The target is a TIR domain-containing protein from Micromonospora, possibly a single domain of it.

Target (residues written without a prefix): MNAFVSYSRRDNPLGRLAEIEALLSRIDTIYIDDLHHPLDVDRHVAVIAALDAADAFIAVASPHYPQTPWTRYEVKEAARRGLPLLLLTETDAIRSARYDELLPSCDRDSLTPQATIATA

Starting antibody Fv (heavy chain H:, light chain L:, each numbered sequentially): VH: QVQLVQSGAEVKKPGASVKVSCKASGYTFPNNLMHWVRQAPGQGLEWMGYININVDITEYNQKFKDRVTMTRDTSTSTVYMELSSLRSEDTAVYYCARPGSLSRTIKYWGQGTLVTVSS VL: DVVMTQSPLSLPVTLGQPASISCRSSQSLVDVFGTNNLHWFQQRPGQSPRRLIYKVSNRSSGVPDRFSGSGSGTDFTLKISRVEAEDVGVYYCSQRLNQKYTFGGGTKVEIK

Modelled complex:
Amino acid sequence: MNAFVSYSRRDNPLGRLAEIEALLSRIDTIYIDDLHHPLDVDRHVAVIAALDAADAFIAVASPHYPQTPWTRYEVKEAARRGLPLLLLTETDAIRSARYDELLPSCDRDSLTPQATIATA
Amino acid sequence: QVQLVQSGAEVKKPGASVKVSCKASGYTFPNNLMHWVRQAPGQGLEWMGYININVDITEYNQKFKDRVTMTRDTSTSTVYMELSSLRSEDTAVYYCARPGSLSRTIKYWGQGTLVTVSS
Amino acid sequence: DVVMTQSPLSLPVTLGQPASISCRSSQSLVDVFGTNNLHWFQQRPGQSPRRLIYKVSNRSSGVPDRFSGSGSGTDFTLKISRVEAEDVGVYYCSQRLNQKYTFGGGTKVEIK
Repeated sequence: MNAFVSYSRRDNPLGRLAEIEALLSRIDTIYIDDLHHPLDVDRHVAVIAALDAADAFIAVASPHYPQTPWTRYEVKEAARRGLPLLLLTETDAIRSARYDELLPSCDRDSLTPQATIATA
Repeated sequence: QVQLVQSGAEVKKPGASVKVSCKASGYTFPNNLMHWVRQAPGQGLEWMGYININVDITEYNQKFKDRVTMTRDTSTSTVYMELSSLRSEDTAVYYCARPGSLSRTIKYWGQGTLVTVSS
Repeated sequence: DVVMTQSPLSLPVTLGQPASISCRSSQSLVDVFGTNNLHWFQQRPGQSPRRLIYKVSNRSSGVPDRFSGSGSGTDFTLKISRVEAEDVGVYYCSQRLNQKYTFGGGTKVEIK
């Protein structure tokens, strides 16, 4: 299983991301952008490529997740792609989750494709 | 145990439409893609597209984009594929197919629905 | 789009002998995770397809170990070490690199 890991940078400094990588060690390969992004690739392009290739989406629960435009974008694009959702809870447990746990019902109506953002 | 049960065989005339159903059961995980794949007699597999059941988003093979519509009924765990403006070349077995848990690779296949288009 | 080319299209095999099926893609199937997104499906006569091997070499549940997959990039191989009567059918390679499936033309395995 290859997984895309989505998180708030505000809540997750590099030391915490290394711990998260260790907690997810049973997963074949994970993509944590601040640890794994390819050199000299536009961040938006890299994130879309990783979402297109992933088998699952892992959301790291934290106080500011998914409050930023960037993390909301990741959640919406993962939901649009039908990626299975796993939640890494604030107590470091992993469980299945539904996207409506991350996005209020009003935001779910905005999950229609956003092609113009994907090209930027 | 995931099971995909499709509607029965259909015979249609050229220019008509067909709507094939696929009812899913045994699904407890939120993987919500359903693919449709067809196979003409004596020929290979041809991907038609998928529907994301959870958010009602579709992705179609460009070949079928103007003639195919995929829909869902979440209350009955059923997806539908409708193909319009039927031609004799659309004679095929139509399969619904679904990824496994924590995967986007097709694993489970319906039994297939034969659609015959004849004058 | 990605074109999948299989060879041979027809493969008559003596029972108990090995069989090898080749699949070539028009572009690399390696994704950003370093995974080759090449899959194999088996369709026995009169049956729905079933997933045989996913991501090059991973056998699906219930698939005998006489089936193996190998390859990388654009060139992939399915091997059956000792063909049995139940292995008769059509074998398809497939890719999902761009969220769209494309299938090879199929290889029909028959007993001589």

The structures and binding outcomes described here are computed predictions, with no measurements behind them.

## Step 1: H:Ser103

H:p.Ser103Trp is predicted to weaken binding. The original CDR-H3 serine only grazes target loop residues Asp55 and Pro84. With tryptophan, the antibody cannot be placed reliably, perhaps because the large ring has too little room.

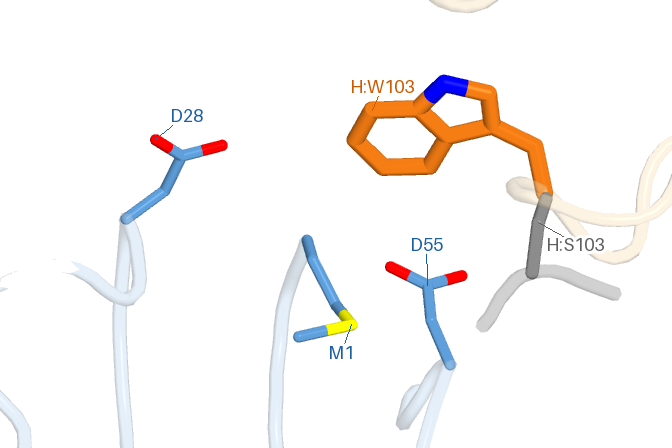
H:p.Ser103Trp near target Met1, Asp28 and Asp55, with the old side chain gray, the new one orange and target residues blue. Each close-up shows one of several predicted models, with close polar atoms joined by dashes; the description keeps to bonds found in a majority of the models.

## Step 2: L:Arg96

L:p.Arg96His leaves predicted affinity essentially unchanged and is not kept. In CDR-L3, arginine hydrogen-bonds to the backbone of target Asp52, whereas the shorter histidine makes no lasting contact. That bond appears dispensable.

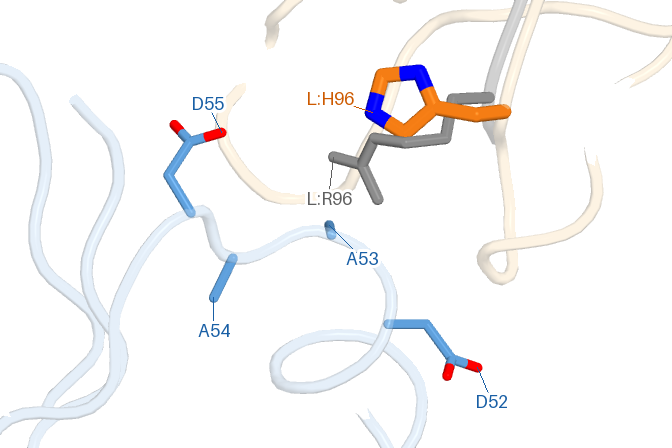
L:p.Arg96His beside target Asp52, Ala53, Ala54 and Asp55.

## Step 3: H:Asn52

With H:p.Asn52Tyr, the modelled interface deteriorates. This CDR-H2 asparagine hydrogen-bonds to the backbone of Ala79 in a target helix. The variant's binding mode is uncertain, but a compact amide plausibly suits this spot better than a bulky ring.

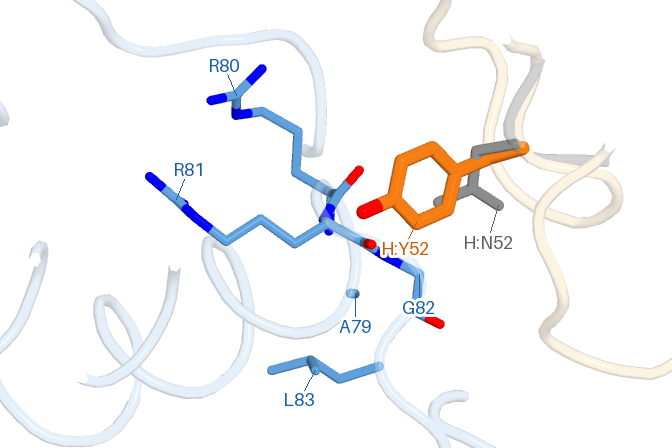
H:p.Asn52Tyr, superimposed on the earlier pose, near target Ala79, Arg80 and Gly82.

## Step 4: H:Ser103

H:p.Ser103Phe is predicted to destabilize the complex. Serine's light touch on Asp55 and Pro84 again gives way to an unresolved placement. Two aromatic replacements now suggest that this position favors a small residue.

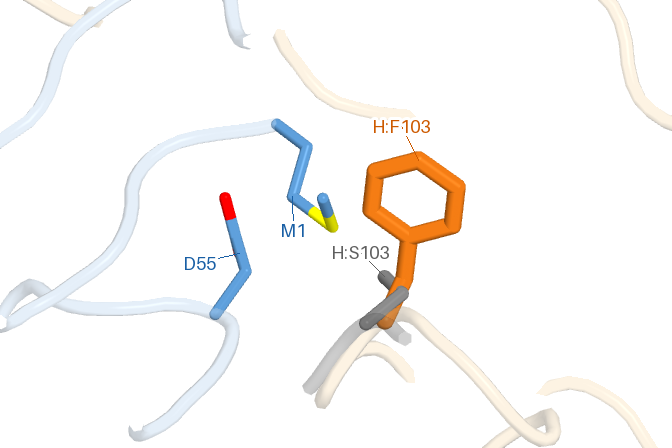
H:p.Ser103Phe near target Met1 and Asp55.

## Step 5: H:Asn31, H:Arg104 and L:Gln99

The H:p.Asn31Tyr/H:p.Arg104Lys/L:p.Gln99Glu variant is expected to be a weaker binder. Originally, H:Asn31 has no persistent contact and L:Gln99 rests against target Arg81. H:Arg104, in CDR-H3, hydrogen-bonds to the backbone of Leu51, Asp52 and Ala54 while packing against Asp55 and Leu83. No dependable arrangement emerges for the variant, and the three effects cannot be separated.

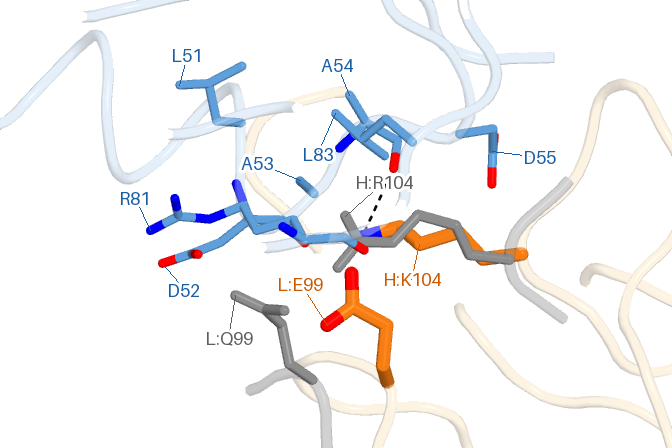
H:p.Arg104Lys/L:p.Gln99Glu among target Leu51, Asp52, Ala54, Asp55, Arg81 and Leu83.

## Step 6: L:Phe33

Predicted affinity decreases with L:p.Phe33Trp. The CDR-L1 phenylalanine nestles between target strand residues Asn2, Ala3, Thr29, Ile30 and Tyr31 and the mostly helical Ala50, Ala53 and Ala54. Tryptophan leaves the docking uncertain, suggesting that this pocket fits a single ring better than a fused pair.

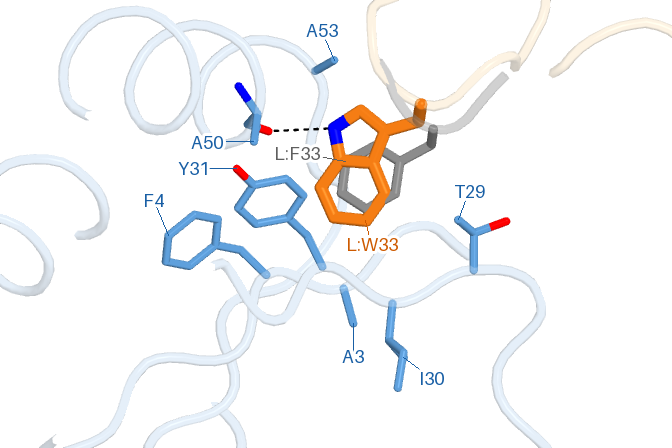
L:p.Phe33Trp among target Ala3, Thr29, Ile30, Tyr31, Ala50 and Ala53.

## Step 7: H:Phe29, H:Leu102 and H:Arg104

H:p.Phe29Trp/H:p.Leu102Phe/H:p.Arg104Tyr is predicted to weaken binding. It replaces residues that contact target Ser96 (H:Phe29), Met1 and Leu86 (H:Leu102), and the stretch around Asp55 (H:Arg104). The combined bulk may be excessive, but with no trustworthy model of the complex, the cause remains open.

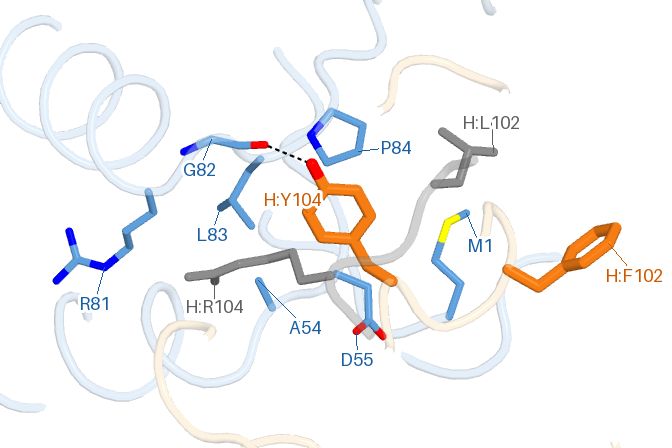
H:p.Leu102Phe/H:p.Arg104Tyr near target Met1, Asp55, Leu83 and Pro84.

## Step 8: H:Arg104

H:p.Arg104Met is predicted to strengthen binding greatly, and the variant becomes the working design. Methionine gives up arginine's hydrogen bonds to the target backbone, keeps the packing against Asp55 and Leu83, and adds Gly82. Elsewhere, L:Gln99 loses touch with Arg81.

Burying a charge means stripping away its water, a cost that hydrogen bonds do not always repay. A flexible, nonpolar side chain may fill this space more cheaply.

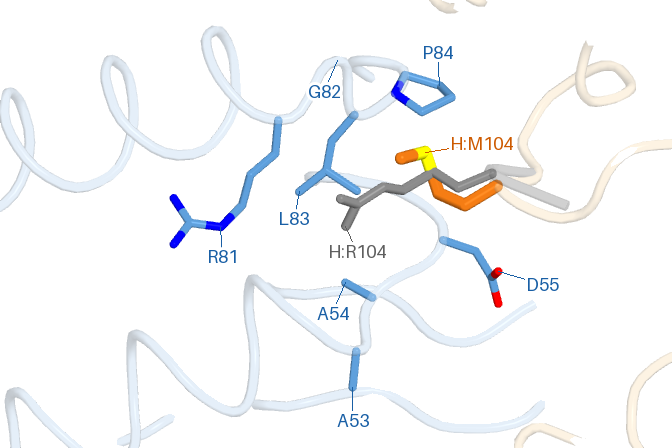
H:p.Arg104Met beside target Asp55, Gly82 and Leu83.

## Step 9: L:Asn98

Predicted affinity holds about steady with L:p.Asn98Arg, so the edit is set aside. The CDR-L3 asparagine has no consistent partner, while arginine lies against target Asp52 and forms a salt bridge with it. Competition from water may explain why this pairing adds so little.

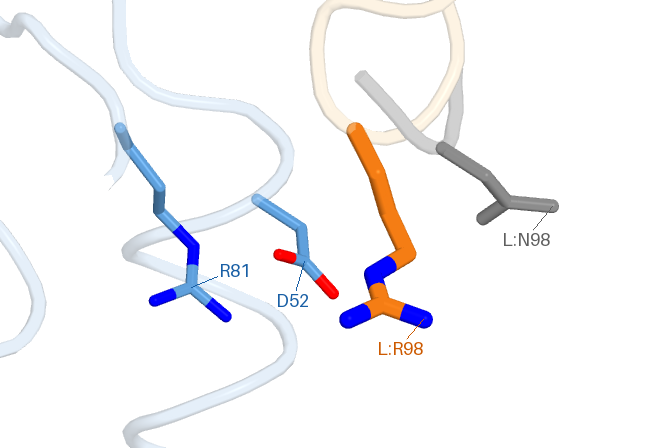
L:p.Asn98Arg near target Asp52 and Arg81, with the old binder superimposed on the new pose.

## Step 10: H:Thr28, H:Leu33 and H:Asn52

The modelled interface deteriorates sharply with H:p.Thr28Ile/H:p.Leu33Tyr/H:p.Asn52Asp. In the working design, H:Thr28 makes no regular contact, H:Leu33 sits against target Gly82, and H:Asn52 bonds to the backbone of Ala79 and Arg80. The variant has no well-defined position. Tyrosine could crowd Gly82, and aspartate lacks asparagine's hydrogen-bond donor, but neither effect is isolated.

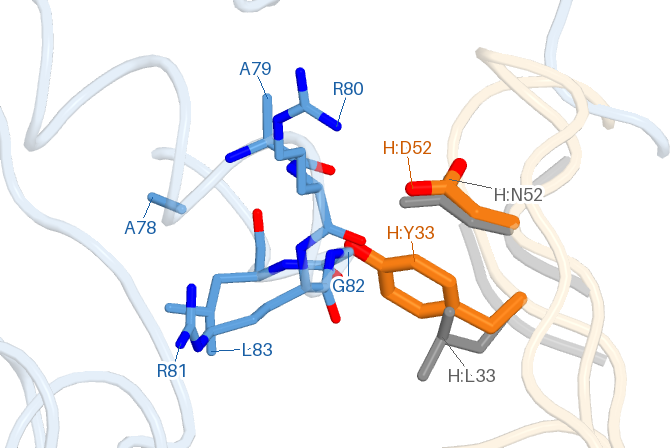
H:p.Leu33Tyr/H:p.Asn52Asp, overlaid on the earlier pose, near target Ala79, Arg80 and Gly82.

## Step 11: L:Phe33

L:p.Phe33Tyr is predicted to stabilize the complex and joins H:Met104 in the working design. Tyrosine retains all of phenylalanine's pocket contacts and adds a hydrogen bond to the backbone of target Ala50. L:Asp31 also gains a hydrogen bond to Asn2, while H:Phe29 loses contact with Ser96. The likely advantage is a hydroxyl that finds a partner without the ring changing size.

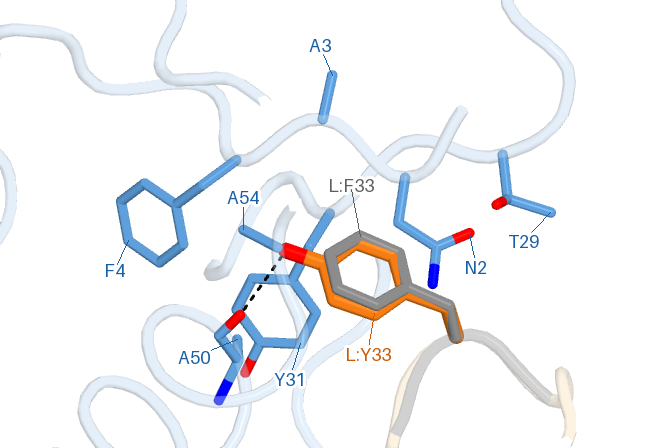
L:p.Phe33Tyr among target Asn2, Ala3, Thr29, Tyr31, Ala50 and Ala54.

## Step 12: H:Asn54, H:Leu102 and L:Asn98

Predicted affinity increases with H:p.Asn54Leu/H:p.Leu102Phe/L:p.Asn98Arg, and all three edits are carried forward. In CDR-H2, H:Leu54 reaches target Ala79 and Tyr99, where asparagine made no stable contact. H:Phe102 settles against Pro84 and Leu86, which leucine only brushes in the preceding model. L:Arg98 packs against Asp52, as asparagine does in that model.

Since the arginine alone made little difference in step 9, the added hydrophobic packing probably accounts for the gain, though its division between the heavy-chain edits is unknown.

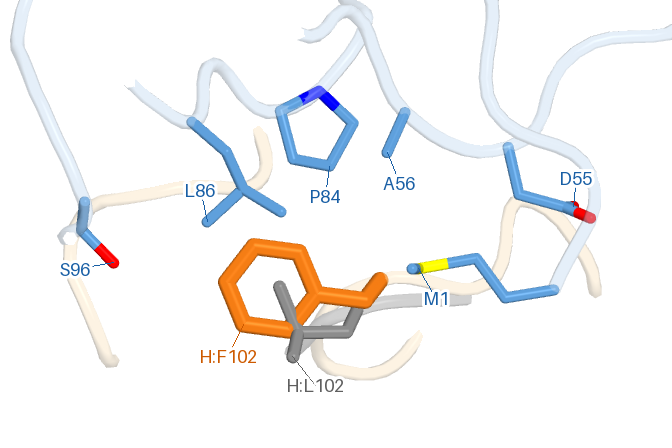
H:p.Leu102Phe near target Met1, Asp55, Pro84 and Leu86.

## Step 13: L:Tyr33, L:Lys55 and L:Arg98

L:p.Tyr33Phe/L:p.Lys55Arg/L:p.Arg98Thr yields what is expected to be a much weaker binder. L:Phe33 fills the pocket but lacks the bond to target Ala50. In CDR-L2, L:Arg55 preserves lysine's salt bridge with Asp55, and adds contact with Asn2 and a hydrogen bond to the Ala53 backbone. L:Thr98 still touches Asp52.

The antibody shifts, however, and H:Leu54 loses Ala79. The missing hydroxyl and the shift may both contribute, outweighing the new contacts.

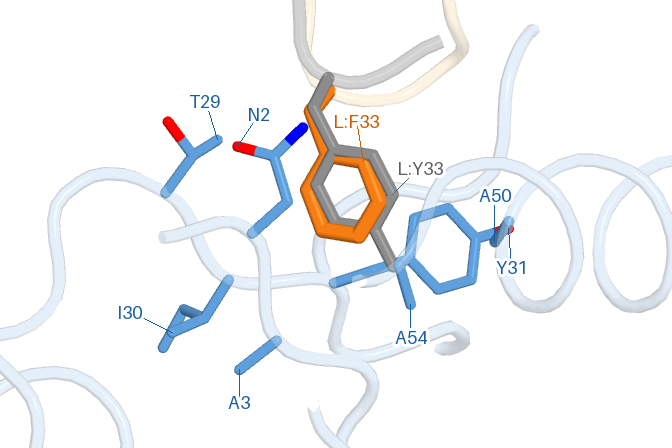
L:p.Tyr33Phe beside target Asn2, Thr29, Tyr31 and Ala50.

## Step 14: H:Phe29, L:Tyr33 and L:Thr35

H:p.Phe29Tyr/L:p.Tyr33Ser/L:p.Thr35Asp is predicted to destabilize the complex severely. H:Phe29 has no firm contact by this stage, but L:Tyr33 occupies the pocket and L:Thr35 hydrogen-bonds to target Asn2. The variant's orientation is unresolved. Serine is too small to replace the ring's packing, making it a likely, though unproven, cause.

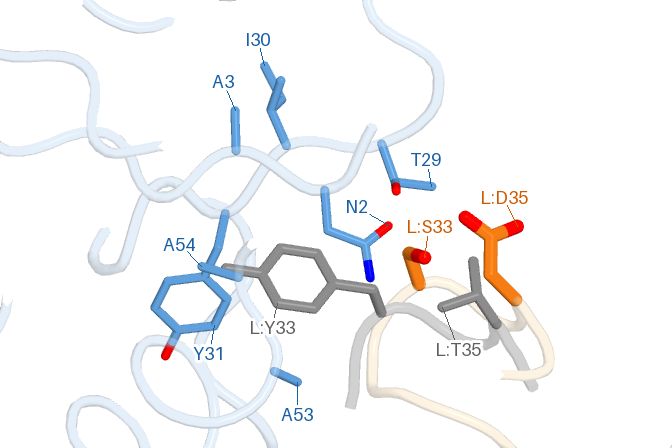
L:p.Tyr33Ser/L:p.Thr35Asp, placed on the earlier pose, near target Asn2, Thr29, Tyr31 and Ala53.

## Step 15: H:Leu54, H:Phe102 and L:Tyr33

With H:p.Leu54Asn/H:p.Phe102Ser/L:p.Tyr33Phe, predicted affinity decreases steeply. H:Asn54 gives up the packing against target Ala79 and Tyr99, and H:Ser102 trades Pro84 and Leu86 for glancing contact with Met1 and Asp55. L:Phe33 keeps its packing but loses the Ala50 bond, and the bond from L:Asp31 to Asn2 also disappears. These losses mirror the gains of steps 11 and 12, supporting their collective value.

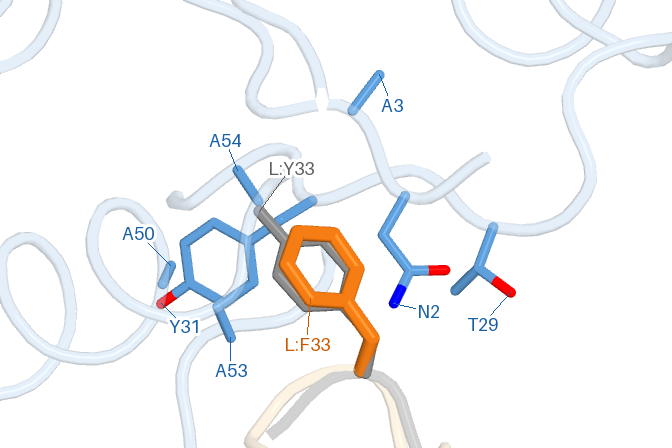
L:p.Tyr33Phe among target Asn2, Ala3, Tyr31, Ala50 and Ala53.

## Step 16: H:Pro30, H:Ile57 and H:Met104

H:p.Pro30Thr/H:p.Ile57Glu/H:p.Met104Gln is predicted to weaken binding greatly. H:Thr30 loses proline's contact with target Pro84, and H:Glu57 exchanges isoleucine's packing on Arg80 for a salt bridge. H:Gln104 still lies against Asp55 and Leu83, but the hydrogen bond from methionine's backbone to Asp55 is gone. Elsewhere, H:Leu33 gains Arg81 while H:Leu54 loses Ala79.

All three edits make nonpolar positions polar, and the salt bridge apparently cannot compensate for the combined cost.

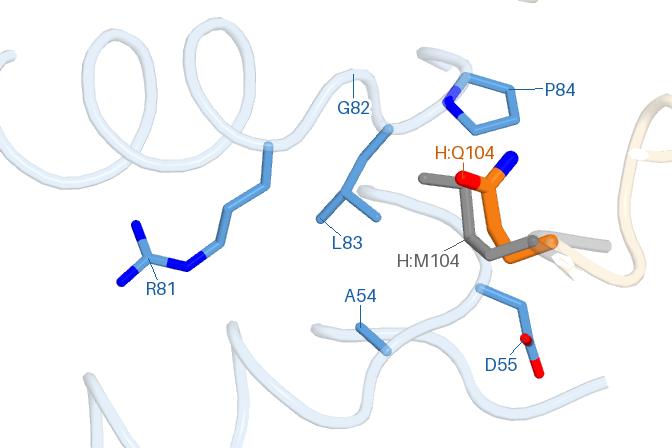
H:p.Met104Gln near target Asp55, Gly82 and Leu83.

## The resulting design

The best design overall comes from step 12 and carries H:p.Asn54Leu/H:p.Leu102Phe/H:p.Arg104Met/L:p.Phe33Tyr/L:p.Asn98Arg. It is expected to be a much stronger binder than the starting antibody, and its interface is modelled with confidence.

Final sequence: VH: QVQLVQSGAEVKKPGASVKVSCKASGYTFPNNLMHWVRQAPGQGLEWMGYINILVDITEYNQKFKDRVTMTRDTSTSTVYMELSSLRSEDTAVYYCARPGSFSMTIKYWGQGTLVTVSS VL: DVVMTQSPLSLPVTLGQPASISCRSSQSLVDVYGTNNLHWFQQRPGQSPRRLIYKVSNRSSGVPDRFSGSGSGTDFTLKISRVEAEDVGVYYCSQRLRQKYTFGGGTKVEIK

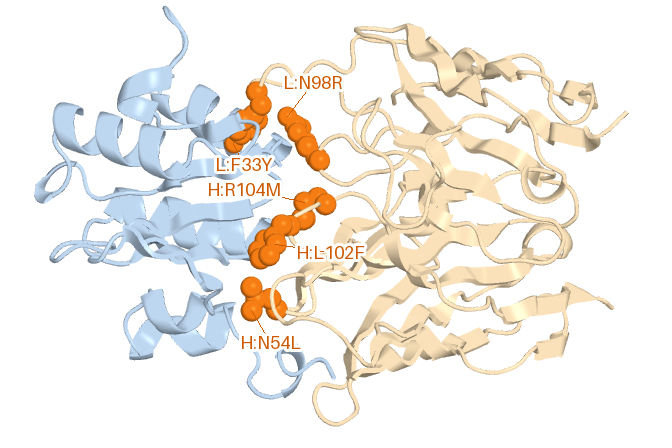
The whole final complex, with the target pale blue, the binder pale orange and side chains that differ from the start as orange spheres.

## What the predictions favor

The predictions favor a single aromatic ring in the pocket between target Tyr31 and Ala50, preferably L:Tyr33 with its hydrogen bond to the backbone. Beside Asp55 and Leu83, they favor flexible, nonpolar H:Met104. Hydrophobic H:Leu54, against Ala79 and Tyr99, and H:Phe102, against Pro84 and Leu86, are supported as a pair.

Around these, the model retains nonpolar packing from H:Pro30, H:Leu33, H:Val55, H:Ile57 and L:Val32. Polar contacts run from H:Asn52 to the Ala79 and Arg80 backbone, from L:Asp31 and L:Thr35 to Asn2, and from L:Lys55 and L:Arg96 to Asp55.

The predictions argue against aromatic bulk at H:Ser103 or H:Asn52, tryptophan in place of L:Tyr33, and making several hydrophobic contacts polar at once. Extra salt bridges bring no clear predicted benefit here, so close nonpolar packing and a well-placed hydrogen bond look like the better choices.